# A nanobody against chorismate mutase

The target was chorismate mutase from Streptomyces: MSPAPGPAAVRAVRGGITVAEDSPRQIADATRTLVGELLVRNGLERDAVISLIFTCSPDLTSDTPALALREDGWEVPALCAADTAWSGAPARTVRVLAHVTSCGPLAPVYLGDCAPTRPVQSPA

The starting nanobody, numbered sequentially along its chain, was: QLQLVESGGGLVQAGGSMRLSCAASGTFIIIEMGWHRQAPGKQRELVAKIRVDFTKYDDSVKGRFTISRDNTKNTVYLQMNSLKVEDTAVYYCAALVVGRGIESYWGQGTQVTVSS

Predicted starting complex, target first:
Amino acid sequence: MSPAPGPAAVRAVRGGITVAEDSPRQIADATRTLVGELLVRNGLERDAVISLIFTCSPDLTSDTPALALREDGWEVPALCAADTAWSGAPARTVRVLAHVTSCGPLAPVYLGDCAPTRPVQSPA
Amino acid sequence: QLQLVESGGGLVQAGGSMRLSCAASGTFIIIEMGWHRQAPGKQRELVAKIRVDFTKYDDSVKGRFTISRDNTKNTVYLQMNSLKVEDTAVYYCAALVVGRGIESYWGQGTQVTVSS
Repeated sequence: MSPAPGPAAVRAVRGGITVAEDSPRQIADATRTLVGELLVRNGLERDAVISLIFTCSPDLTSDTPALALREDGWEVPALCAADTAWSGAPARTVRVLAHVTSCGPLAPVYLGDCAPTRPVQSPA
Repeated sequence: QLQLVESGGGLVQAGGSMRLSCAASGTFIIIEMGWHRQAPGKQRELVAKIRVDFTKYDDSVKGRFTISRDNTKNTVYLQMNSLKVEDTAVYYCAALVVGRGIESYWGQGTQVTVSS
């Protein structure tokens, strides 16, 4: 029997997804997939989500993830920032930091070759 | 409301092939699509499902059936090869979506009959 979940609190969970190409449709579809998997894998309902902060790698310029969910009628606060360009950053990647109400614990979700690595001066 | 529109099905001889299609319509976050089947007098069982980064097949169809998805059309396909009489069943399209929570939607089903 796993330890009982803790009390509900504001918690954060990260994720990312590789986008097939820089197009509005592909960015929107990838964003929906990422958020959906983030919720499902963590047992979260849409009403548990407080806010979504997205980042896009510099090679994704044709649209913003923050608007993708509004077409689905989801009224969650969201914005998109530019991701930093660094030698270890994965290409064509949408990342998210979600603030949610949860009893925890939460697990990050990475779809495609976009999970961050902890560099011990790792090979880029 | 998600609507699932199935196509395909019918009568086929053992050893033959058939392709089922299921299109999802509506504005939904769809995280999984798949196929289940129900033979007369039996429980509905998973045949195959597809998510963004994996597929799963029932052992009885591995190597004969292939599930695929066209992400741009929200359409899932089931290619059924080397069909056997025991594959005879009503095949149902299914989807898992994110609504308030995780919601399941089902198609009306399409009959597949495999004759010897």

Every structure here, and every gain or loss of binding, was computed rather than measured.

## The three CDR loops

In the first trial, the combination of F28->G, I31->Y, R100->P and S104->D was likely a setback. The variant could not be placed reliably on the target. In the starting design, binder I31 lay against target G36 and V40, and binder R100 made a backbone hydrogen bond with target R46. Tyrosine may have crowded the helix, or proline distorted the loop. The starting design remained the parent, the best sequence so far.

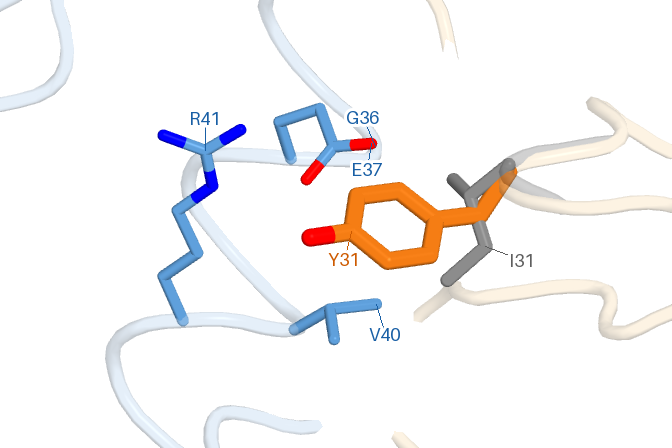
I31->Y is overlaid on the parent's pose near target G36 and V40, with the old side chain gray, the new one orange and the target blue. Each close-up shows one of several predicted models, with close polar atoms joined by dashes; the discussion ignores those that don't recur across predictions.

The sequence containing R51->N and D53->Q was predicted to bind more loosely. These binder positions had formed salt bridges with target E37 and R41, respectively. No dependable pose emerged, perhaps because neutral amides cannot supply that electrostatic attraction.

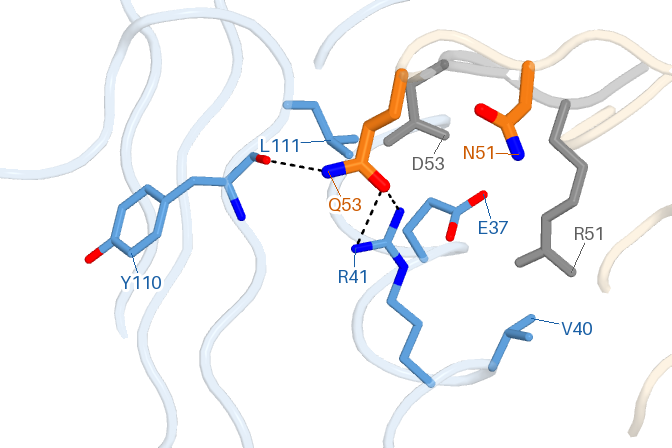
R51->N and D53->Q are shown with target E37, R41 and L111.

For F28->S with G99->P, the model reported impaired binding and no clear pose. Binder F28 had only grazed target D72, as binder G99 had target R46, so the old contacts explained little. Proline may have restricted a backbone that needed glycine's freedom.

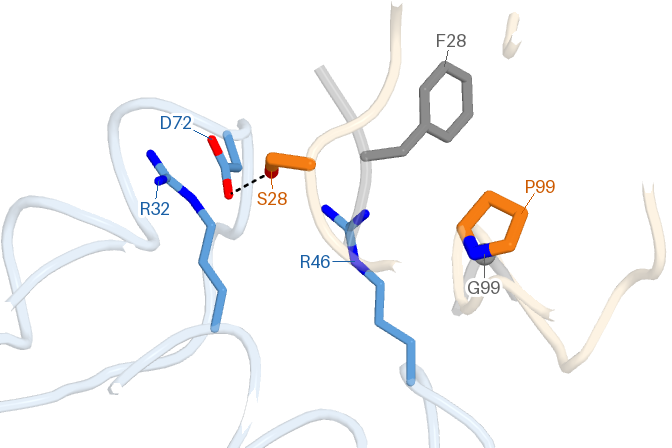
F28->S and G99->P appear with target R32, R46 and D72.

After F28->R and I29->Y, predicted affinity was reduced. Binder I29 had rested against target R32 and W74, but the variant's placement was uncertain. A new positive charge near target R32 could have been unwelcome, or the tyrosine could have fitted poorly.

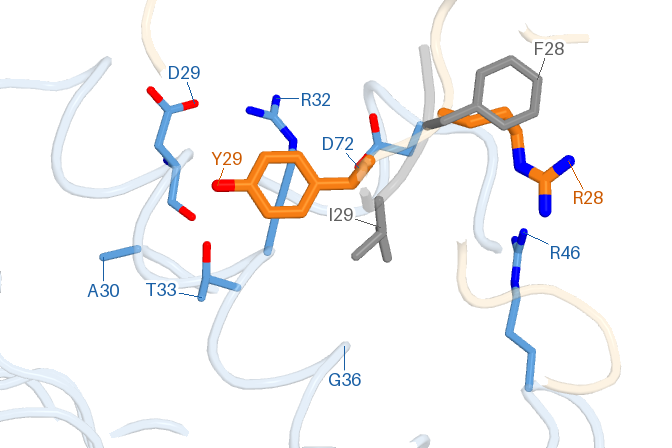
F28->R and I29->Y are overlaid on the parent's pose near target R32, T33 and D72.

The thing to know about R51->W with D53->Q is that it weakened the modelled interaction. Again the charges that paired with target E37 and R41 were gone, and again no convincing pose was found. Aromatic bulk apparently did not make up for them.

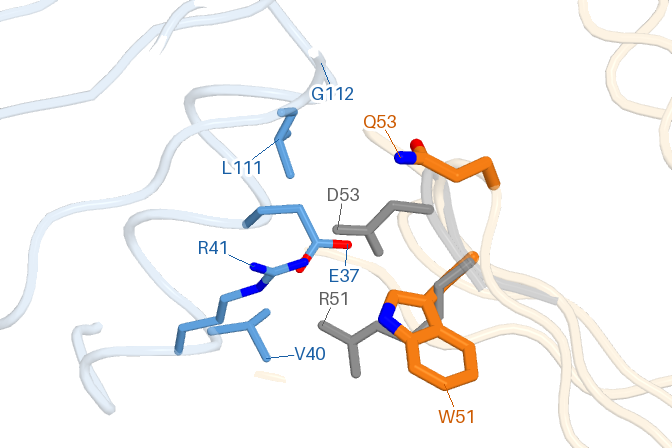
R51->W and D53->Q are overlaid on the parent's pose near target E37, V40 and R41.

## CDR1 and the target's helical face

The pair F28->A and I29->W was likely an improvement, and it was carried forward in a new parent. Where isoleucine had touched target R32 and W74, tryptophan also reached V35, G36 and L69, and hydrogen-bonded to the backbone of R32. An indole offers a broad nonpolar face and an NH donor, which plausibly suited this largely hydrophobic patch. Binder A28 traded a glancing contact with target D72 for a backbone hydrogen bond to target R32, while framework T72 left target R25. Neither edit was tested alone.

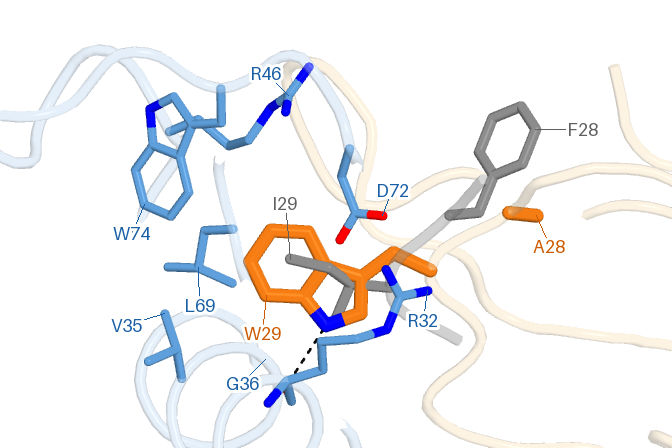
F28->A and I29->W are shown with target R32, V35, G36, L69 and W74.

The sequence containing I31->V, F54->S, G101->R and S104->T was predicted to bind more tightly, and it became the parent. Binder V31 kept the contacts with target G36 and V40. Binder R101 only brushed target E45, and neither S54 nor T104 held a steady contact.

The clearer changes lay elsewhere. Binder L96 settled against target V40 and binder I102 gained a backbone hydrogen bond to target E45, while binder R100 lost its hydrogen bond with target R46 and a salt bridge with target D47. CDR3 may have reseated itself, but no single edit could take the credit.

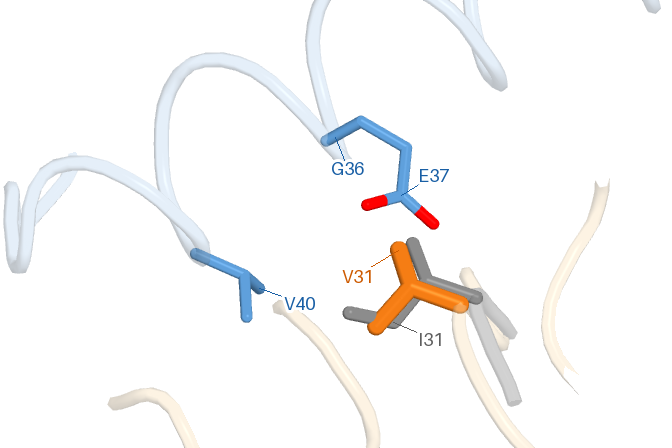
I31->V is shown beside target G36, E37 and V40.

For W29->V, V52->I, G99->A and R100->G, the model reported greatly impaired binding. Valine at 29 still touched target D72 and W74 but lost R32, V35, G36 and L69. Binder A99 lacked the backbone hydrogen bond that the parent's glycine made to target R46. Binder I52 kept the same partners as before and G100 stayed peripheral, so positions 29 and 99 seemed the likelier causes.

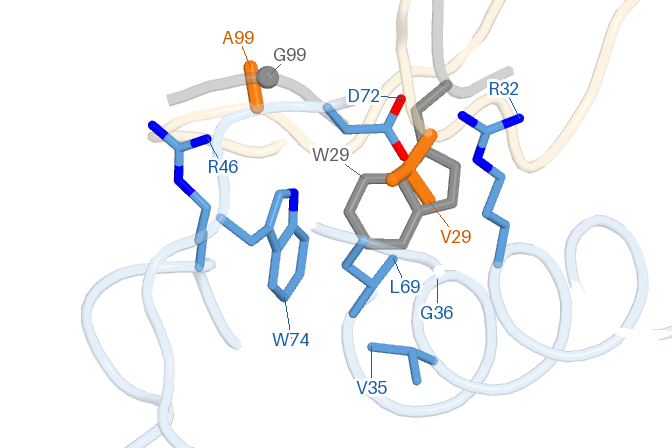
W29->V and G99->A appear with target R32, R46, D72 and W74.

## CDR2, CDR3 and the patch around target W74

After D53->T, V98->I, R100->L and R101->N, predicted affinity was sharply reduced. Threonine gave up the salt bridge to target R41 and most of the contact with L111, and neighboring binder V52 lost target E37 and L111. Binder I98 added contacts with target G36, L39 and V40, while binder positions 100 and 101 remained marginal. Extra packing in CDR3 apparently could not repay the losses in CDR2.

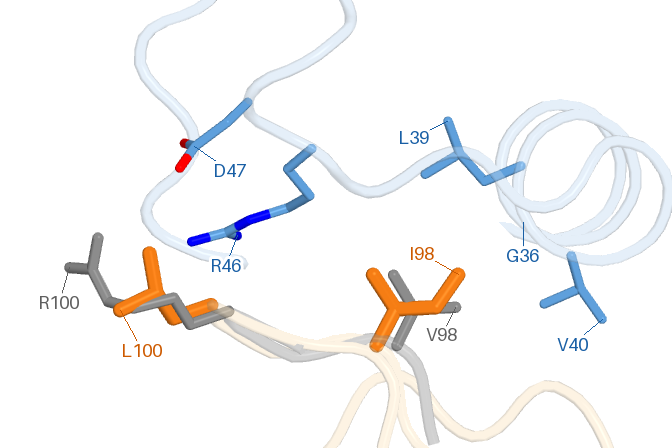
V98->I and R100->L are shown with target G36, L39, V40 and R46.

The point about W29->L with R101->G is that it greatly weakened the computed interaction. Leucine retained target R32, L69, D72 and W74, but missed V35 and G36 and could not donate the indole's hydrogen bond. Binder position 101 still skimmed target E45, yet binder L96 lost target V40 and binder I102 lost its bond to E45. Either edit could have contributed.

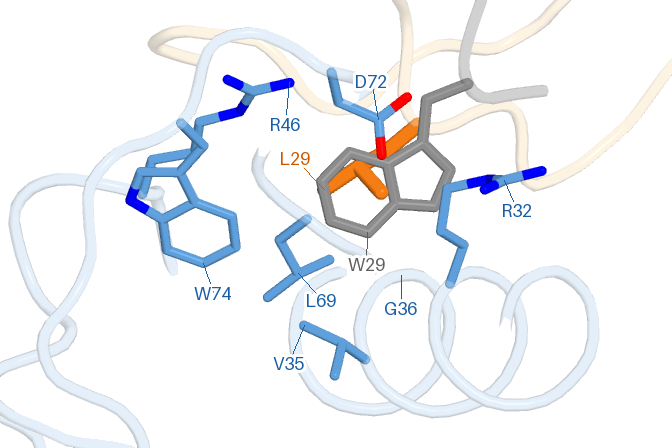
W29->L is shown among target R32, V35, G36, L69 and W74.

The pair V52->L and I102->P was likely a major setback, and it gave no trustworthy pose. Binder V52 had nestled among target T33, E37 and L111, where leucine may have been too long. Binder I102 had leaned on target V40 and bonded through its backbone to E45, an arrangement that proline, rigid and lacking an amide hydrogen, could have disrupted.

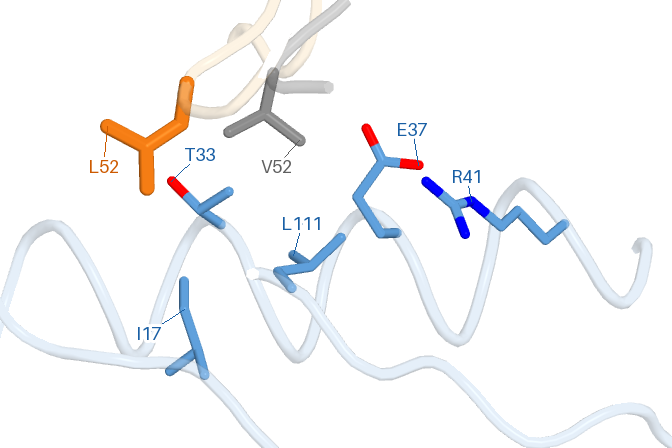
V52->L appears with target T33, E37 and L111.

## Along the target helix from R32 to R41

The sequence containing W29->Y, V31->W, R51->E and I102->L was predicted to bind far more loosely. With its position on the target unresolved, only the parent's contacts offered clues. Glutamate at binder 51 would be expected to repel target E37, the arginine's former partner, and tryptophan at 31 may have been too large to lie against target G36 and V40. The indole at 29 was gone as well.

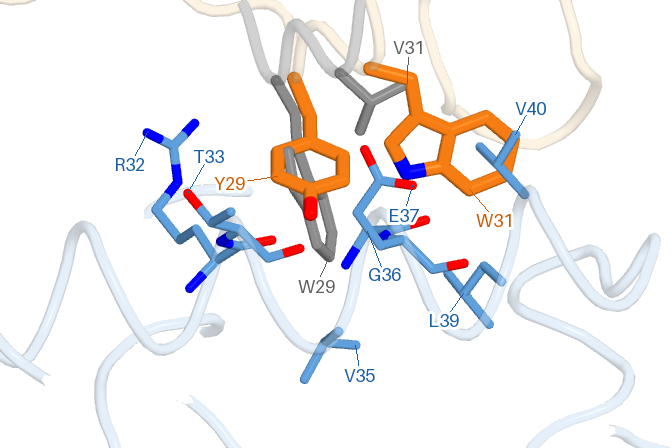
W29->Y and V31->W are overlaid on the parent's pose near target R32, G36 and V40.

For A28->S, W29->L, T55->I and R101->G, the model reported severely impaired binding. Binder positions 28 and 29 lost their hydrogen bonds to target R32, and leucine touched only R32, R46 and W74. Binder I55 stayed out of the interface. Binder R100 regained its salt bridge with target D47, but binder L96 and I102 suffered the same losses as in the earlier trial with W29->L and R101->G, which suggested a shared cause.

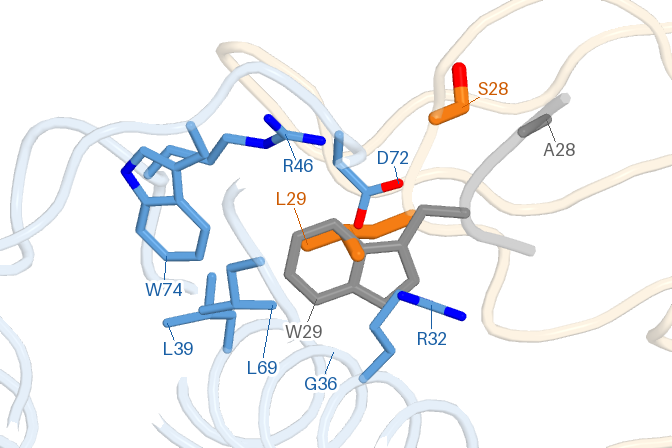
A28->S and W29->L are shown with target R32, R46 and W74.

After V52->N, L96->Y, G99->D and R100->K, computed affinity was greatly reduced, and no reliable complex emerged. Asparagine put a polar group where valine had met target L111, tyrosine enlarged the side chain facing target V40, and aspartate replaced the glycine bonded to target R46. Any of these could have hurt. The lysine edit was conservative and fell at a peripheral position.

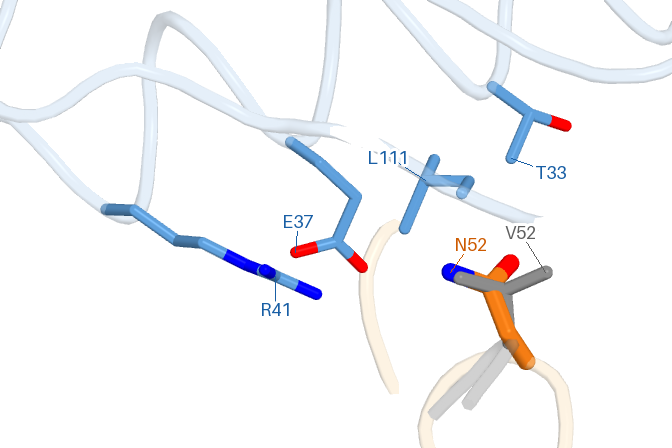
V52->N is overlaid on the parent's pose near target T33, E37 and L111.

The thing to know about W29->I with V31->Y is that it substantially weakened the predicted interaction, leaving the pose in doubt. It removed the indole that spanned target R32 to W74 and put a ring opposite target G36. Glycine lets a partner approach a helix closely, so there may have been little room for an aromatic side chain.

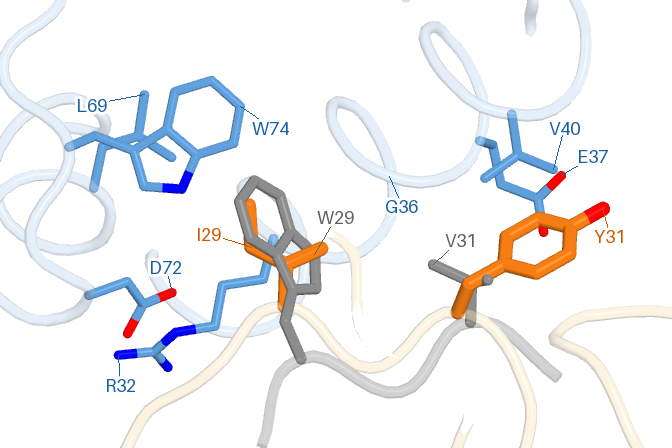
W29->I and V31->Y appear with target R32, G36, V40 and W74.

The pair V52->T and R100->F was likely a setback. Threonine has nearly the shape of valine, yet it kept only target T33 and lost E37 and L111, suggesting that a hydroxyl was a poor substitute for a methyl here. Binder F100, like the arginine, merely grazed target E45 and R46. Binder I102 gained a contact with target L39, but the parent stood.

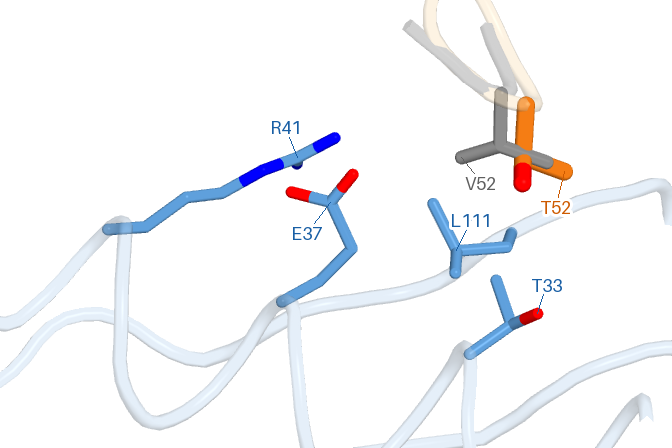
V52->T is shown with target T33, E37, R41 and L111.

## The whole interface

The best design carried F28->A, I29->W, I31->V, F54->S, G101->R and S104->T. It was predicted to be far better than the start, with moderate confidence in its modelled interface.

Its sequence was: QLQLVESGGGLVQAGGSMRLSCAASGTAWIVEMGWHRQAPGKQRELVAKIRVDSTKYDDSVKGRFTISRDNTKNTVYLQMNSLKVEDTAVYYCAALVVGRRIETYWGQGTQVTVSS

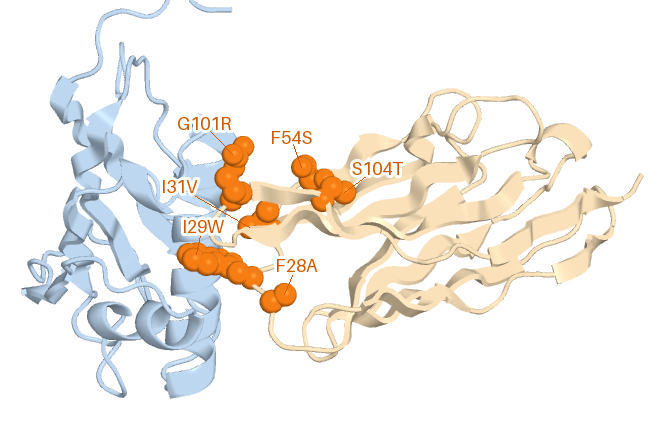
The final complex shows the target in pale blue and the binder in pale orange, with side chains that differ from the start as orange spheres.

So what did this target want from a binder? Since edits always came in groups, each preference is an inference. In CDR1, the predictions favored tryptophan at 29, covering the patch around target V35, L69 and W74 and bonding to the R32 backbone. They favored alanine beside it at 28, and a compact aliphatic residue at 31 against target G36 and V40.

In CDR2, they favored valine at 52 against target T33, E37 and L111, flanked by arginine at 51 and aspartate at 53 to pair with target E37 and R41. In CDR3, they favored aliphatic side chains at 96 and 102 against target V40, valine at 98 against target R46, and a backbone at 99 and 102 free to bond with target R46 and E45.

The predictions argued against shrinking binder W29, placing aromatics at 31, removing the CDR2 charges, making 52 larger or more polar, and putting proline into this stretch of CDR3.